# A helical minibinder against a Corynebacterium GMP synthase family protein

The site posed a problem of mixed chemistry. Its short strands and loops placed nonpolar proline, valine and phenylalanine beside histidines, charged side chains and backbone groups that need partners when covered. A binder had to fit both kinds of surface at once.

The target was a GMP synthase family protein from Corynebacterium, possibly a single domain of it: MNQFLFVTLREGTTGRAISESELGDIIRTTGIAPAEIKHINIDSVKVHIPNPRDYVGVIVGGSALNVTNETYDEYQQHVHTQLQKLIDAGTPTLLICFGLGWLASATGGSVDLSHPEETGGSTIALEKAAANDPLCIGLPKVFHGLSGHKESVAAVGPEITVLASGPSCPFQLIRYRDHVWASQFHGEMDAEAMEVRMKFFMNSGYFSPEDYEKIVASLRYIDTNAAHQLVRNFYQHCRRLATS

The starting design was a 72-residue minibinder: MATEFEREWKAIKKELEELLEKHKNDESKVIKLKAQINLADAMLDEFAAGRVNPVQNGFDLSELRKAKKKLE

All structures and binding effects described here were predicted by computation, and none was measured. Each trial made one substitution in the template, meaning the best design up to that point, and was compared with it.

## The K141 loop and the face of helix 3

In trial 1, A42->E in the binder's helix 2 was predicted to weaken binding. Alanine had rested against target K141. Glutamate touched both K141 and A125, but formed no salt bridge with the lysine. Binder N38 lost its hydrogen bond to the target's A125 backbone, and binder D45 and E46 lost some packing. New hydrogen bonds from helix 3 did not compensate, suggesting that the longer side chain fitted poorly.

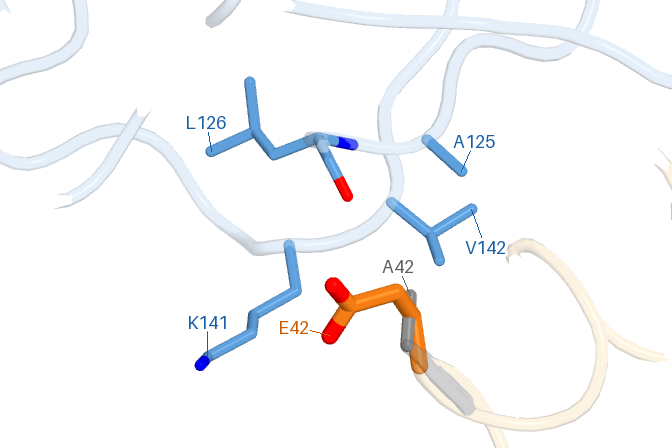
A42->E is shown near target A125, L126, K141 and V142, with the old side chain gray, the new one orange and target residues blue. Dashes in these pictures mark polar contacts in a single prediction; the text follows the consensus of the predictions, so the two can differ.

Trial 2, A67->V in helix 3, scored below the template. The alanine had packed against target P167, whereas valine made no lasting contact, and the hydrogen bond from binder E63 to target T123 disappeared. Valine branches close to the backbone and suits helices less well, which may have unsettled this face.

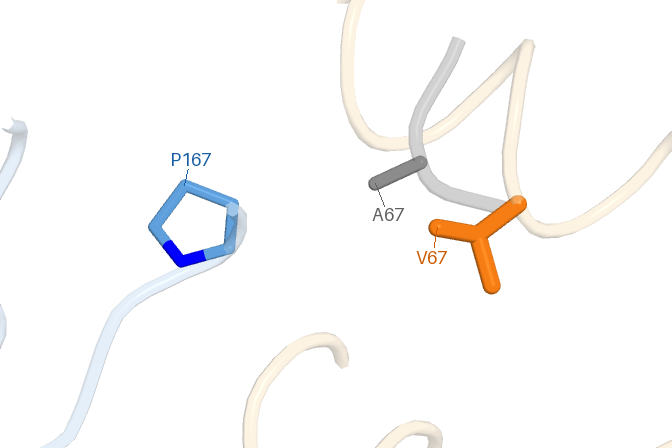
A67->V is shown with target P167.

With L64->I in trial 3, predicted binding was essentially unchanged. Both of these nonpolar helix 3 side chains only grazed target P167, so the difference in shape apparently mattered little. The template kept leucine.

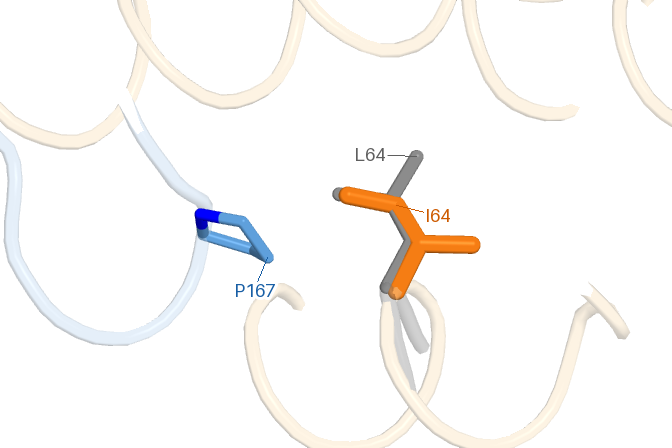
L64->I is shown with target P167.

Trial 4 made E63->D in helix 3, and predicted binding was reduced. Glutamate had hydrogen-bonded to target T123 and lain against P167, while aspartate only brushed T123. The charge was the same, so the likely cause was the reach lost with one methylene group.

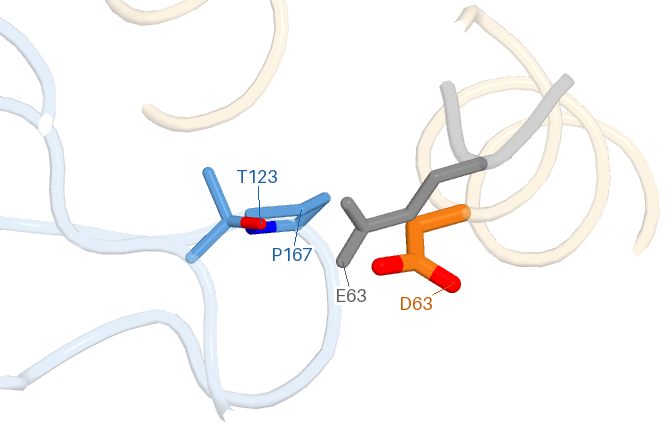
E63->D is shown with target T123 and P167.

## Around V142 and P167

M43->T, in trial 5, scored about level with the template and was not kept. Methionine in helix 2 had packed against target V142, which the shorter threonine scarcely reached. That nonpolar contact seemed to contribute little.

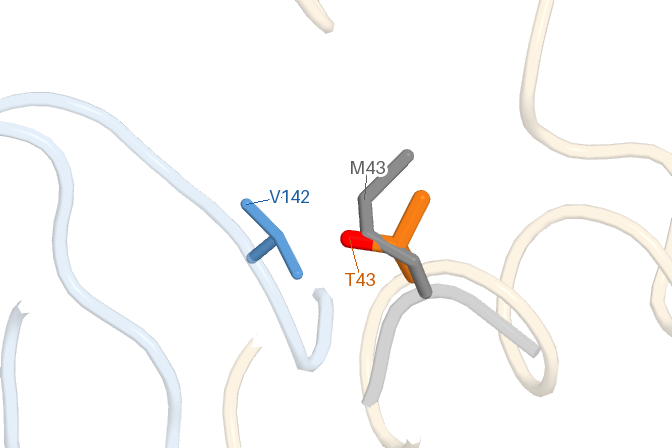
M43->T is shown with target V142.

In trial 6, A42->W was predicted to weaken binding greatly. Where alanine had touched only target K141, tryptophan also met V142 and hydrogen-bonded to the L126 backbone. Helix 3 gained contacts too, but binder N38 lost its hold on the target's A125 backbone and its packing against E127, and binder I31 left target P170. Taken with the glutamate result, this suggested that larger residues at position 42 disturbed the seating of helix 2.

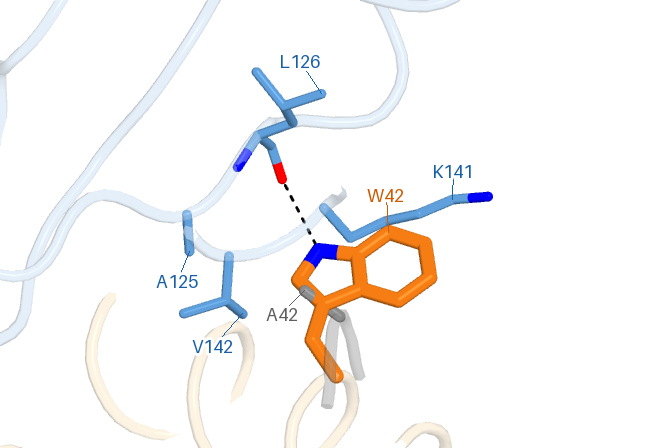
A42->W is shown with target A125, L126, K141 and V142.

Trial 7, L64->R, scored far below the template. Leucine's faint contact with target P167 vanished, the binder shifted on the target, and binder E63 lost its bond to target T123. Since isoleucine had been tolerated, a nonpolar residue here may have helped position helix 3 in a way that a long, charged one could not.

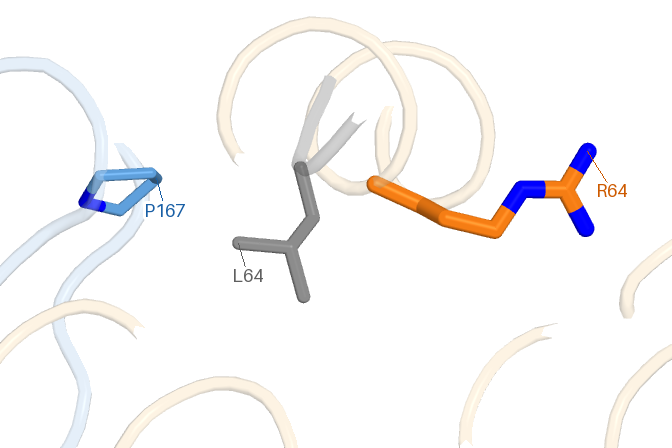
L64->R is shown with target P167.

Predicted binding was sharply reduced by Q36->R in trial 8. Glutamine in helix 2 had packed against target P167, and arginine hydrogen-bonded to that residue's backbone instead. Binder I31 came away from target P170, while binder D60 replaced E63 as the partner of target T123. The long side chain may have been accommodated only by rearranging the interface.

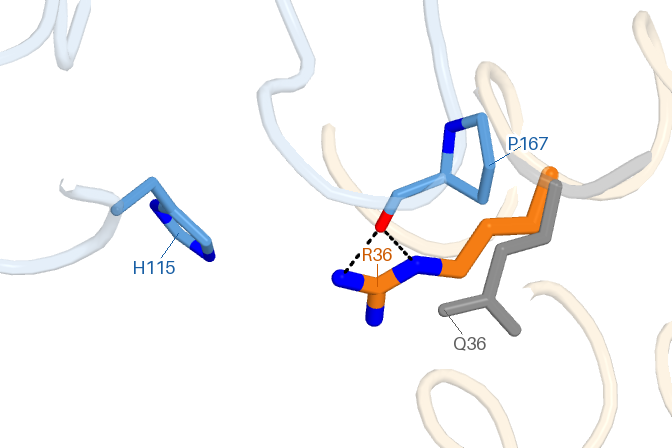
Q36->R is shown with target H115 and P167.

L39->P, in trial 9, was predicted to weaken binding severely. Leucine had sat at the center of the interface, against target T123, A125, V142 and P167. With proline, no reliable bound arrangement emerged, so its contacts could not be read. Proline lacks the backbone NH needed within a helix, and it probably distorted helix 2 as well as removing the central packing.

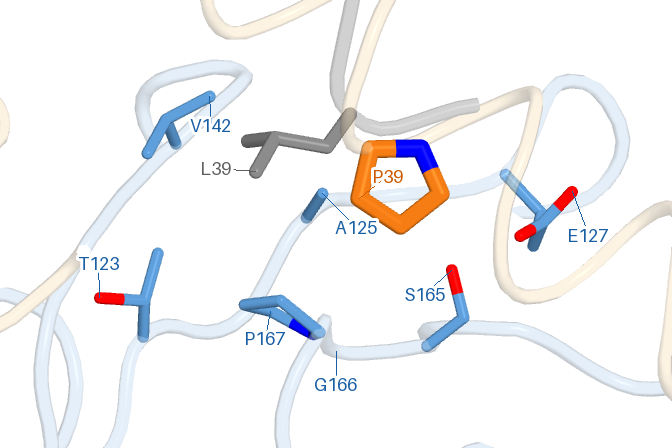
L39->P is shown with target T123, A125, V142 and P167 among the surrounding residues.

## The H115 and P170 end of the site

In trial 10, K32->E in helix 2 was predicted to strengthen binding, and the variant became the template. Lysine had simply lain against target H115. Glutamate kept that packing and added a hydrogen bond. A carboxylate can accept a bond from a histidine ring NH, which plausibly explained the gain.

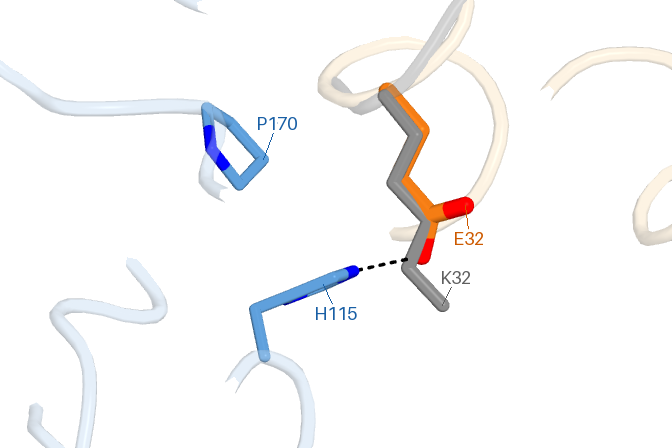
K32->E is shown with target H115 and P170.

Trial 11, I31->F, left predicted binding about the same and was not adopted. The ring covered target P170 and F171, as isoleucine had from this helix 2 position. Nearby contacts were exchanged, with binder E32 packing against target P170 instead of H115 and binder A35 leaving P170. The extra bulk brought no evident net benefit.

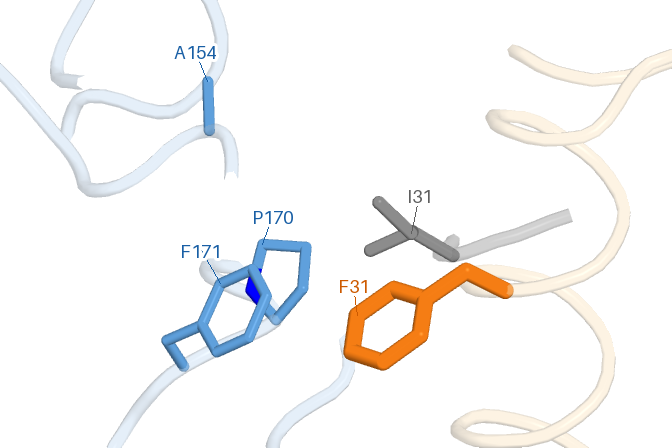
I31->F is shown with target A154, P170 and F171.

With Q36->N in trial 12, predicted binding was improved, and the substitution joined E32 in the template. By this stage the glutamine had no persistent target contact, and asparagine only skimmed target G166 and P167, so direct contacts did not explain the result. Elsewhere, binder Q56 gained a hydrogen bond and packing with target H144, and binder D60 bonded to target T123. Binder N38 lost its A125 backbone bond, and binder E46 and F59 lost some packing.

The shorter amide may have let the helices settle more comfortably, consistent with the cost of the long arginine. The new helix 3 bonds were not sufficient alone, since they had also appeared with A42->E.

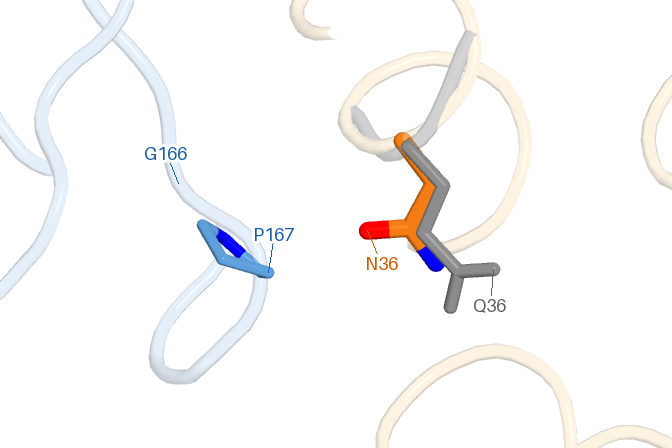
Q36->N is shown with target G166 and P167.

I31->V, in trial 13, scored about the same as the template, which retained isoleucine. Valine still packed against target F171 but no longer reached P170. This position appeared to accept nonpolar side chains of quite different sizes.

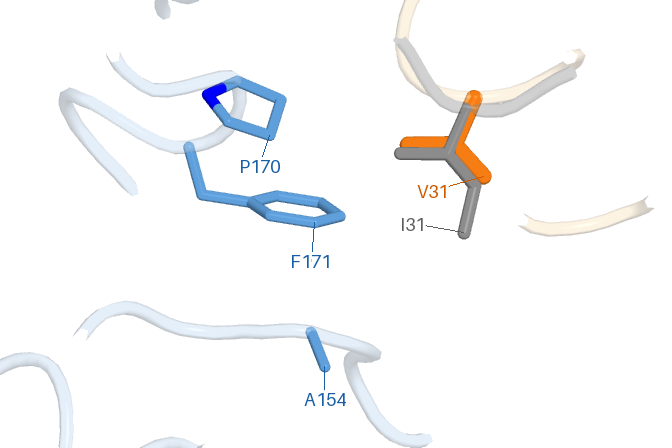
I31->V is shown with target A154, P170 and F171.

## Helix 3 beside H144

Trial 14 made Q56->F, with no clear change in predicted binding. Glutamine had both packed against and hydrogen-bonded to target H144. Phenylalanine gave up the bond but extended the packing to target I222 and D223, apparently an even exchange. The template kept glutamine.

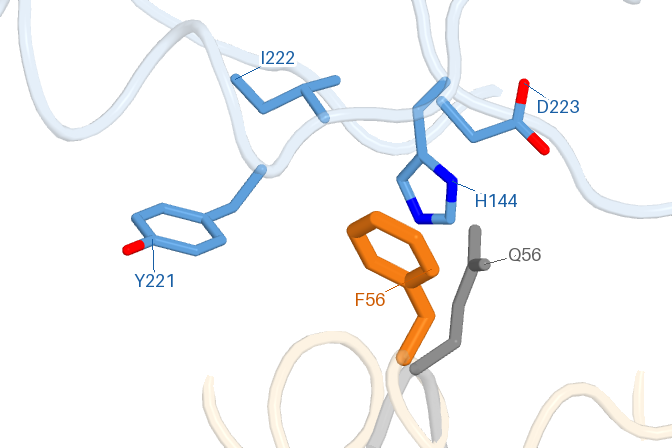
Q56->F is shown with target H144, Y221, I222 and D223.

After F59->E in trial 15, predicted binding was essentially unchanged, and the template again stood. Phenylalanine had lightly touched target G121, T123 and H144, while glutamate held no stable contact. Binder N38 regained its bond to the target's A125 backbone, and binder E46 its packing against target P140. The ring therefore seemed dispensable.

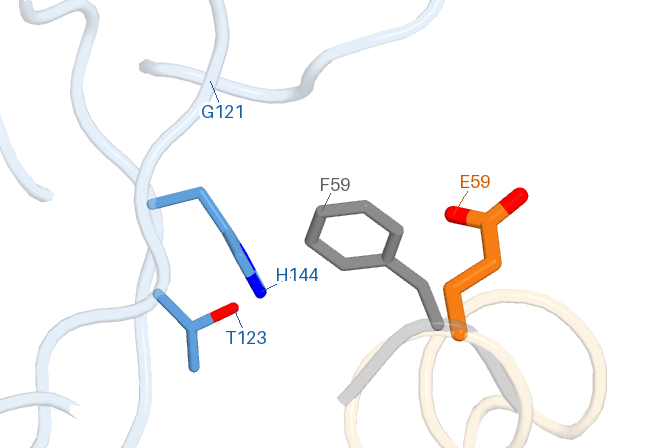
F59->E is shown with target G121, T123 and H144.

## The final design and the site's preferences

The best design carried K32->E and Q36->N. It scored above the starting design, and its interface was predicted with confidence.

Final sequence: MATEFEREWKAIKKELEELLEKHKNDESKVIELKANINLADAMLDEFAAGRVNPVQNGFDLSELRKAKKKLE

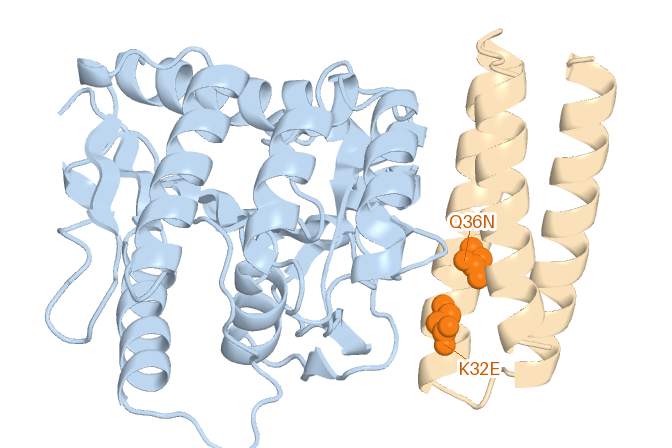
The whole final complex is shown with the target pale blue, the binder pale orange and the side chains that differ from the start as orange spheres.

The predictions favored an unbroken helix 2, with binder L39 on the patch formed by target T123, A125, V142 and P167. Around it, binder N38 hydrogen-bonded to target E127, S165 and the L126 backbone, while binder D45 and E46 held target K141 by a salt bridge and a backbone hydrogen bond. These polar residues were never substituted, so their importance was inferred from contacts alone.

On the binder, the preferred side chains were glutamate at 32 to pair with target H115, a short amide at 36, and alanine at 42 and 67. Position 63 favored the reach of glutamate, which still packed against target P167 in the final design, although binder D60 now supplied the bond to target T123. Nonpolar residues suited 31 and 64, while 43, 56 and 59 tolerated the changes tried.

The predictions argued against proline at 39, larger residues at 42, valine at 67, aspartate at 63, and arginine at 36 or 64. Added contacts were no advantage when the rest of the interface had to give way for them.